# Nanobody designs against UPF0102 protein CFX1CAM_1078

The target is UPF0102 protein CFX1CAM_1078, from Chloroflexota.

Target sequence: MTYQKRIGKIGEAIAAKHLASKGYQILDQNFTSRFGEIDLVALDKDCVAFVEVKTRTSVGFGHPEESITESKLEKLENTALLWLEAHPEAPDDWRIDVIAILLDHQDNLRELKHFVNTI

Starting nanobody sequence: ELQLVESGGGLVQAGGSLTVSCAASGDTSNINAMGWSRQAPGKERELVAEIFRDDSTGYADTVKGRFTISRDNAKNTLYLQMNSLKPEDTAMYYCAALEIADAGFTLHWGQGTQVTVSG

Here is the predicted structure of the unmutated complex.
Amino acid sequence: MTYQKRIGKIGEAIAAKHLASKGYQILDQNFTSRFGEIDLVALDKDCVAFVEVKTRTSVGFGHPEESITESKLEKLENTALLWLEAHPEAPDDWRIDVIAILLDHQDNLRELKHFVNTI
Amino acid sequence: ELQLVESGGGLVQAGGSLTVSCAASGDTSNINAMGWSRQAPGKERELVAEIFRDDSTGYADTVKGRFTISRDNAKNTLYLQMNSLKPEDTAMYYCAALEIADAGFTLHWGQGTQVTVSG
């Protein structure tokens, strides 16, 4: 497993724990479609949250990361709709969230921001 | 608009000390981490030190015990105290700030300040 894939999985695990601590029920992880992938699917009362997890280590590496582009959002929406078709028992109300996670170089959590309903 | 301006570089003898500073101006409310990187001629830029919102710090192995990162939140200024300087510490030193906002990460850099260690 590459370092980037390992850091991403650490971030997803932290995000899932955060959501559970806030009362969400984790419904699915790493759901893949022909349009793309959704990192987490979670139930917030009667609303299904489709969650994109962004994870970064340190201030000294990489390029500035952009906000979700219109193209990325369209792929997330199409993938979310496929998930809903496959799960007719799920509520009709849904949204897309982003969780941004900053780790230090020892993989310890330093910051978590949950951006609710980032359409 | 967040801007970063470094100062305090100069010529110093091996074994000496120097403090470089980075003044942050504009909207600093979304800064989640700051740090120092350096670039020597013919080498890649490397992380030197970083500081997070909770004041936890990280250092490159090559500077541990000699360099100290700190900040003064009242002045929006980041510092790097460099002691026991060696010729291999000669580099352009860059201030960095990482923002987490708008469902994403943004990395800002200053223009740099030159540190030259002779002898």

Every structure and every effect on binding described here is computed rather than measured.

## N30→G

What happens when N30, in the binder's CDR1, becomes glycine?

Prediction: Binding is essentially unchanged, and the starting design remains the baseline. N30 only grazes target K113, and glycine makes no lasting contact. Elsewhere, binder W109 gains packing on target G60, while binder N32 loses its packing on target E111. The N30 side chain appears to contribute little in this setting.

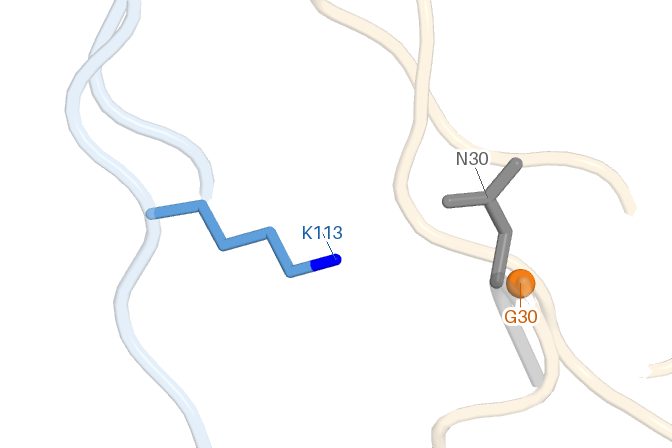
N30→G beside target K113, with the old side chain in gray, the new one in orange and the target in blue. Each close-up shows one of several predicted models, with close polar atoms joined by dashes; the text counts only contacts that most of the models share.

## A33→V + F52→W

How does the binder fare with larger side chains at A33 in CDR1 and F52 in CDR2?

Prediction: The calculation has no clear preference, so the baseline stays. Valine turns a glancing contact with target V59 into packing. Tryptophan covers target L102, D104 and R110, just as phenylalanine does. There seems to be room for the extra bulk, but no reward for it.

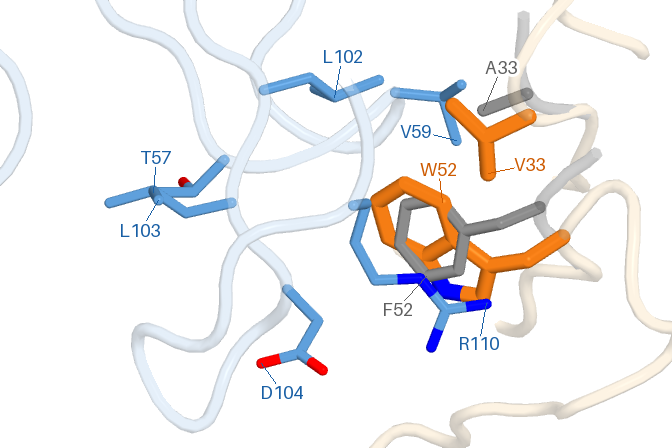
A33→V + F52→W with target V59, L102, D104 and R110.

## M34→W

Does tryptophan in place of the binder's CDR1 methionine make a difference?

Prediction: The predicted effect is neutral, and M34 is retained. Both side chains merely brush target V59, so the large ring adds no substantial contact.

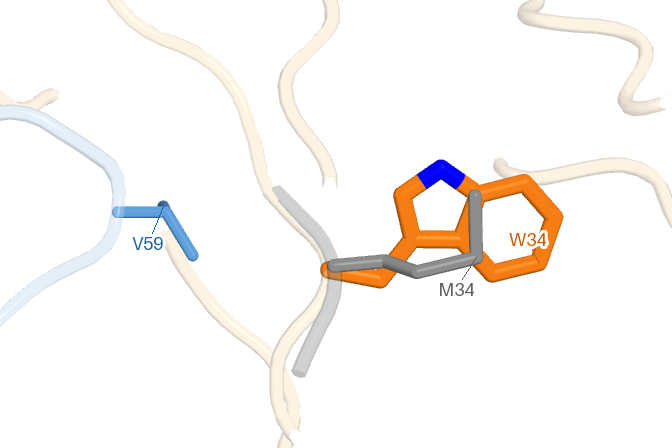
M34→W near target V59.

## G58→N + L98→K

What follows from asparagine at binder position 58 in CDR2, together with lysine at 98 in CDR3?

Prediction: This design is predicted to bind far more weakly and is set aside. In the baseline, binder G58 lies at the fringe of target H105, while L98 rests against target R56 and L102. The variant cannot be placed reliably, so its contacts are unknown. A positive charge between an arginine and a leucine is a plausible liability, though the loss of glycine's backbone freedom could also matter.

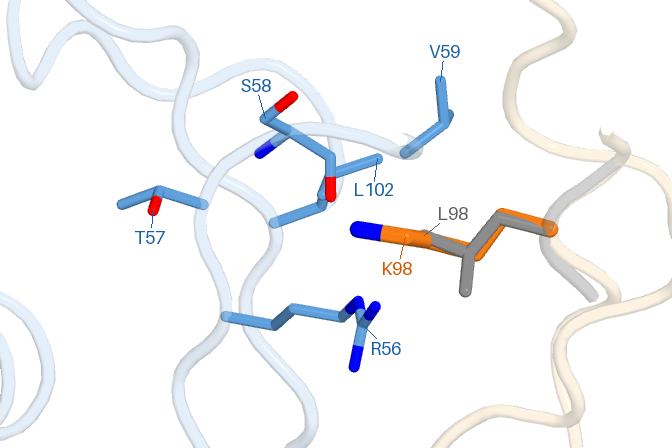
L98→K, with the variant laid onto the baseline's pose, near target R56, V59 and L102.

## L107→V

What does shortening L107 in the binder's CDR3 do?

Prediction: The design is predicted to bind more tightly and becomes the baseline. Leucine packs against target V59 and P64, whereas valine only skims target R56 and V59. The contacts do not explain the gain.

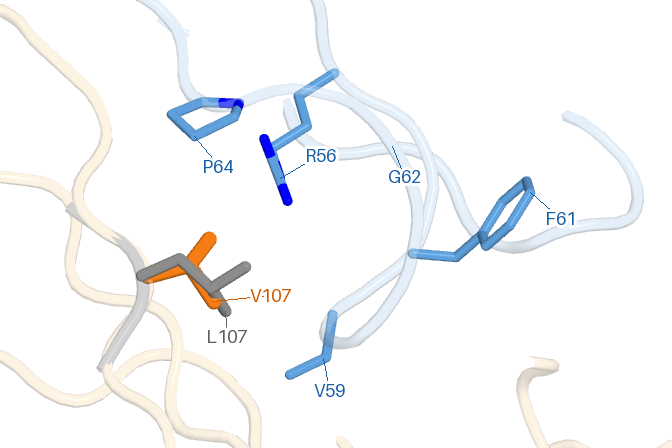
L107→V with target R56, V59 and P64.

## L98→I + V107→G

How does the binder respond to isoleucine at 98 and glycine at 107, both in CDR3?

Prediction: It comes out level with the baseline, and neither change is kept. Isoleucine holds leucine's contacts with target V59 and L102 but loses target R56, while G107 has no stable partner.

Other contacts shift too. Binder L47 gains packing on target F61 and H105, and binder E50 trades a hydrogen bond to the backbone of target V59 for one to that of H105. Binder D54 loses its salt bridge to target R110. These gains and losses may offset each other.

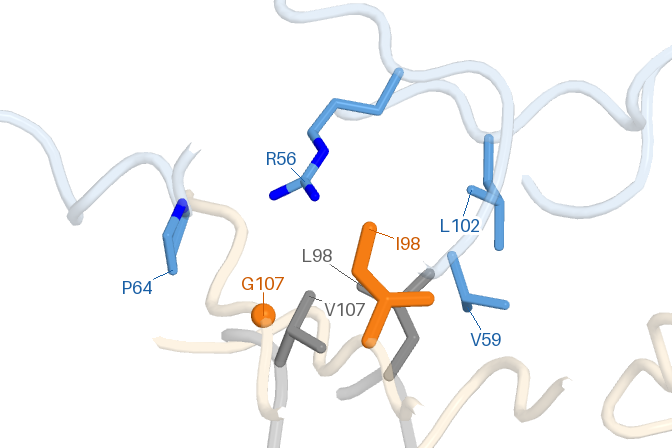
L98→I + V107→G with target R56, V59, P64 and L102.

## M34→W, with V107 present

What does tryptophan at binder position 34 do now that the baseline carries V107?

Prediction: Computed binding again stays about the same, so methionine remains. Either residue makes only marginal contact with target V59. Binder L47 picks up packing on target H105, without evident benefit.

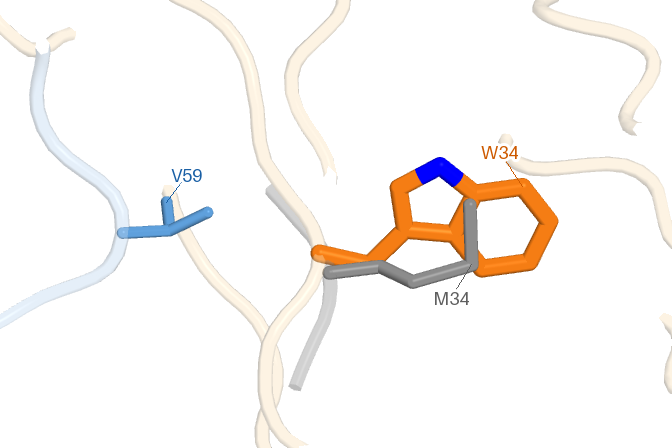
M34→W beside target V59.

## D55→G + G104→E

What if the binder loses an acidic side chain in CDR2 and gains one in CDR3?

Prediction: The predicted effect is positive, and both changes enter the baseline. Position 55 has no steady contact before or after. G104 sits loosely by target K54 and F115, but glutamate forms a salt bridge with target K54, packs against S67 and hydrogen-bonds to the backbone of I68. Binder N32 also gains a hydrogen bond to target K113, and binder S56 gains packing on target R110.

A carboxylate that meets both a lysine and a backbone donor is the likeliest explanation, although neither change is tested alone.

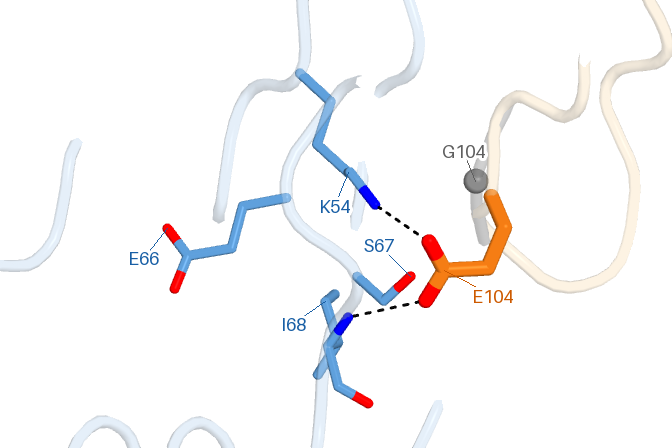
G104→E with target K54, E66, S67 and I68.

## N32→A

How does trimming the binder's N32 to alanine in CDR1 affect binding?

Prediction: Alanine is favored by the calculation and is carried forward. Asparagine packs against target E111 and hydrogen-bonds to target K113, while alanine only lightly touches target L102 and E111. Neighbors fill in: binder N30 now bonds to target K113, and binder R53 packs against target E111. The smaller residue may let these side chains settle more comfortably.

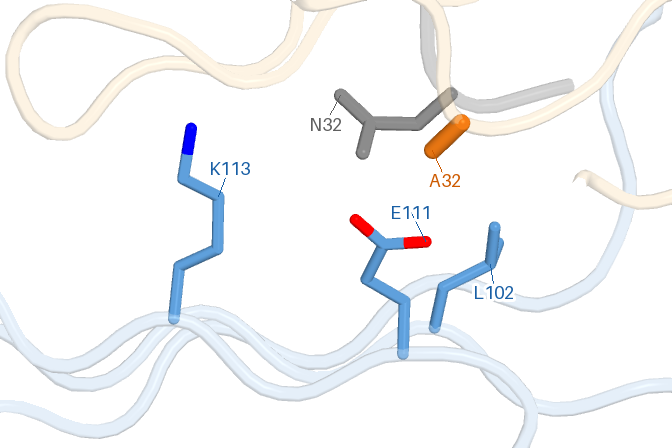
N32→A near target L102, E111 and K113.

## E50→A + R53→N

What comes of replacing two charged residues in the binder's CDR2 with neutral ones?

Prediction: Weaker binding is predicted, so the baseline stands. E50 packs against target S58 and hydrogen-bonds to it and to the backbone of target V59, and alanine does none of this. R53 forms a salt bridge with target E111, which asparagine scarcely reaches. The bond from binder N30 to target K113 also disappears. Lost polar contacts probably account for the decline, but each change's share is unknown.

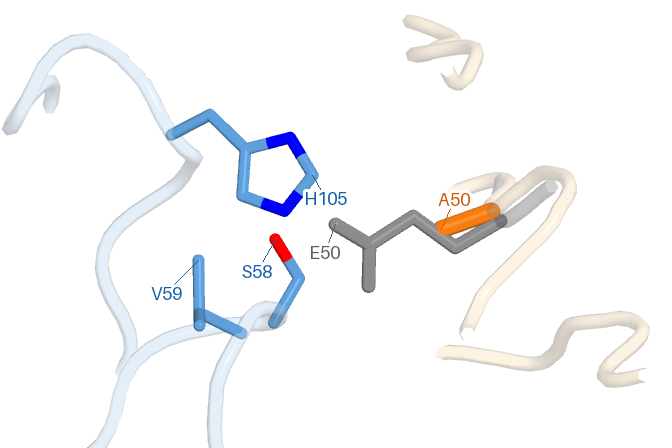
E50→A with target S58, V59 and H105.

## F52→P

What is the effect of proline at binder position 52 in CDR2?

Prediction: The predicted effect is strongly negative, and F52 stays. Its ring spans target L102, D104 and R110, of which proline keeps only R110. Binder R53 and S56 also lose their packing on target E111 and R110, respectively. Since tryptophan is tolerated here alongside A33→V, a broad aromatic face appears to suit this patch. Proline may also distort the loop.

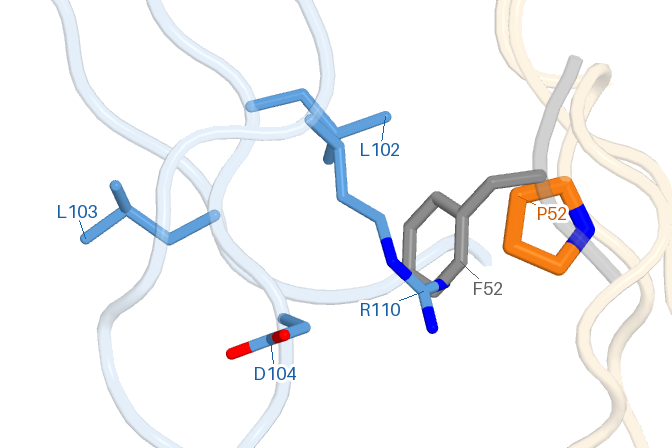
F52→P with target L102, D104 and R110.

## L98→I + F105→M

How do isoleucine at 98 and methionine at 105 perform together in the binder's CDR3?

Prediction: The pair is disfavored by the calculation and is dropped. Isoleucine keeps target R56 and V59 but loses L102. F105 lies against target K54, R56, E65 and A100, while methionine gives up E65 and adds target I101 and L102.

L98→I appears in an earlier neutral design, which points toward F105→M without isolating it. A rigid ring may fit the long lysine and arginine side chains better than flexible methionine does.

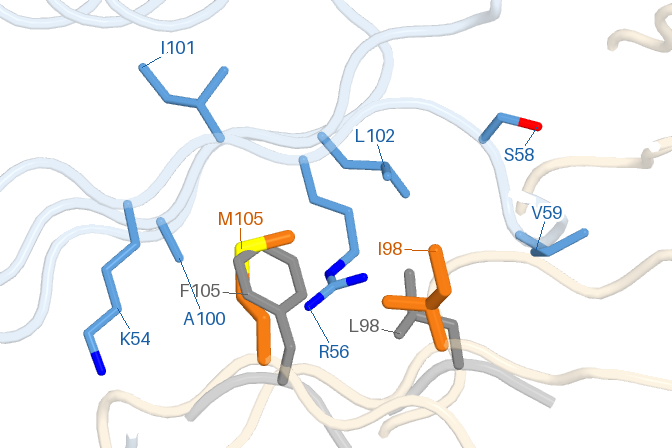
L98→I + F105→M with target K54, R56, V59, A100 and L102.

## L98→R + A101→I

What happens with arginine at 98 and isoleucine at 101 in the binder's CDR3?

Prediction: The design is predicted to bind more weakly, leaving the baseline in place. Arginine gains a salt bridge to target E65 and hydrogen bonds to the backbone of target T57 and S58. However, it loses leucine's packing on target V59 and L102 and brings its positive charge close to target R56. Position 101 goes from a faint contact with target F115 to no steady one, and binder E50 loses its bond to target V59.

Repulsion and lost hydrophobic packing may outweigh the new polar contacts, a reading that also fits the design containing L98→K.

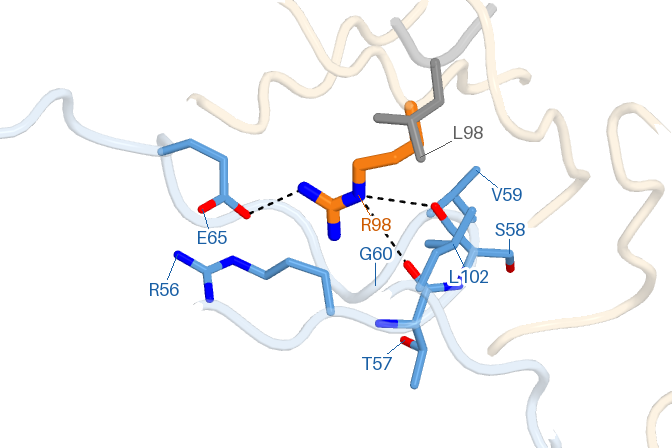
L98→R with target R56, T57, S58, V59, E65 and L102.

## D102→N

Does it matter whether binder position 102 in CDR3 is charged?

Prediction: The calculation finds little difference, and D102 is kept. Aspartate and asparagine both just graze target F115, and the charge has no apparent partner on the target.

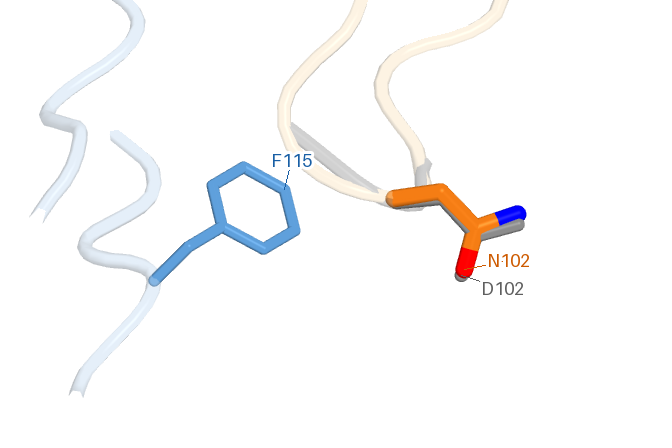
D102→N near target F115.

## A96→V

What does valine do in place of A96, at the base of the binder's CDR3?

Prediction: Expected binding holds steady, as does the baseline. Valine packs against target V59, which alanine hardly reaches, and binder L47 gains contact with the same residue. As in the design containing A33→V, extra packing there brings no clear advantage.

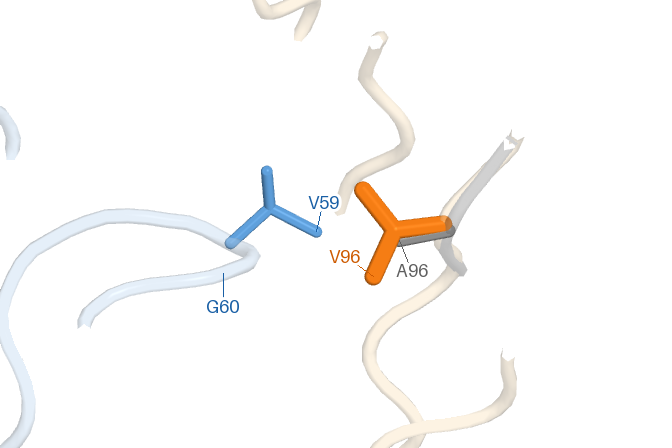
A96→V with target V59 and G60.

## M34→G

What if the binder's M34 side chain is removed altogether?

Prediction: No appreciable effect is predicted, and the change is not adopted. Glycine, like methionine, is only just in contact with target V59. With glycine and tryptophan both tolerated, size at this CDR1 position seems unimportant to the modelled interface.

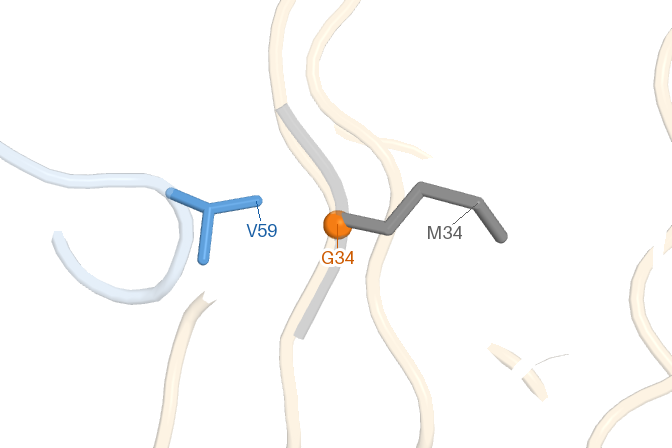
M34→G beside target V59.

## S56→L + F105→W

How does the binder fare with leucine at 56 in CDR2 and tryptophan at 105 in CDR3?

Prediction: The predicted effect is negative, so neither change is retained. Leucine packs against target D104 and R110 but cannot make serine's hydrogen bond to R110. Tryptophan bonds to the backbone of target K54 and reaches target I101 and L102, while giving up packing on target K54 and E65. Binder I100 also loses its backbone hydrogen bond to target K113. The larger ring may displace CDR3, though the loss at position 56 could matter as much.

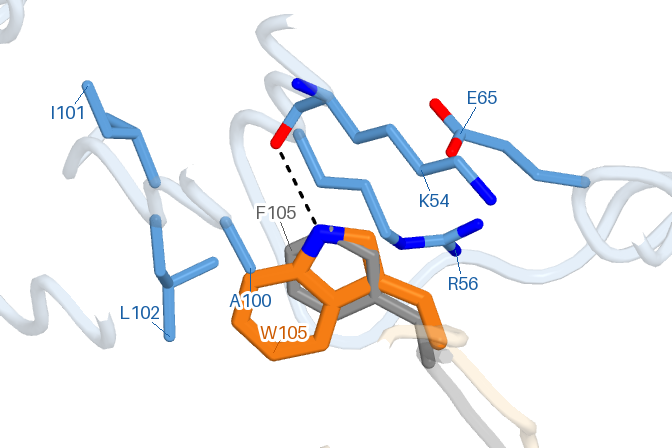
F105→W with target K54, R56, E65, A100, I101 and L102.

## E50→R + I100→V

What results from reversing the charge at binder position 50 in CDR2 while shortening I100 in CDR3?

Prediction: The calculation strongly disfavors this design, and the baseline is unchanged. Arginine rests against target V59 but loses glutamate's hydrogen bonds to target S58 and the V59 backbone. Valine preserves isoleucine's backbone bond to target K113 and its packing on target K113 and F115. Binder A103 loses contact with target T118.

The contacts suggest position 50 as the main cause, in keeping with the design containing E50→A, but neither design changes it alone.

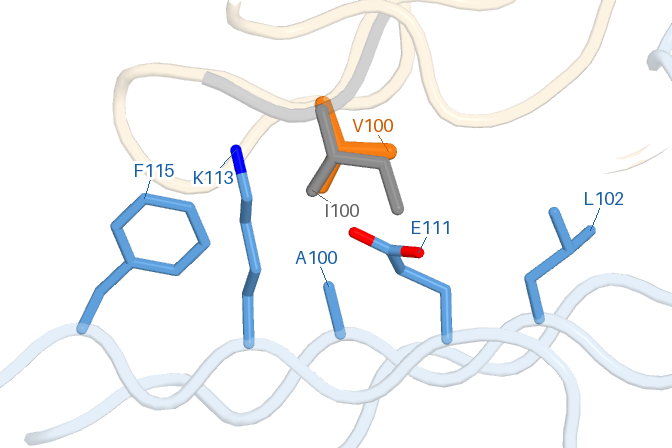
I100→V with target E111, K113 and F115.

## The best design

The best design combines N32→A + D55→G + G104→E + L107→V. It is predicted to bind far more tightly than the start, and its interface is modelled with confidence.

Final sequence: ELQLVESGGGLVQAGGSLTVSCAASGDTSNIAAMGWSRQAPGKERELVAEIFRDGSTGYADTVKGRFTISRDNAKNTLYLQMNSLKPEDTAMYYCAALEIADAEFTVHWGQGTQVTVSG

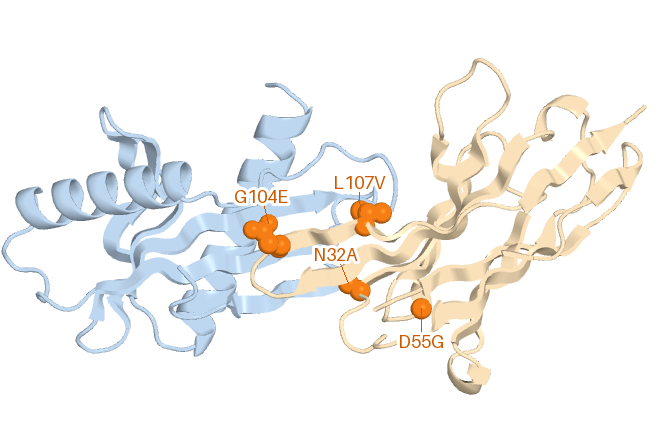
The whole final complex, with the target in pale blue, the binder in pale orange and the side chains that differ from the start as orange spheres.

## What does this target want from a binder?

In CDR3, the predictions favor leucine at 98 against target R56, V59 and L102, and phenylalanine at 105 against target K54, R56, E65 and A100. Glutamate at 104, favored together with G55, complements target K54. Binder I100 and A103 add backbone hydrogen bonds to target K113 and K54, respectively, and both pack against target F115.

In CDR2, they favor an aromatic residue at 52 with polar partners around it: binder E50 for target S58 and the V59 backbone, binder R53 for target E111, and binder D54 and S56 for target R110. Smaller residues are preferred at two other binder positions, alanine over asparagine at 32 and valine over leucine at 107.

The predictions argue most directly against proline at 52. From paired changes, they also caution against a positive charge at 98, losing glutamate at 50, and methionine or tryptophan at 105. The changes tried at binder positions 34 and 102, and added bulk near target V59, offer little predicted gain.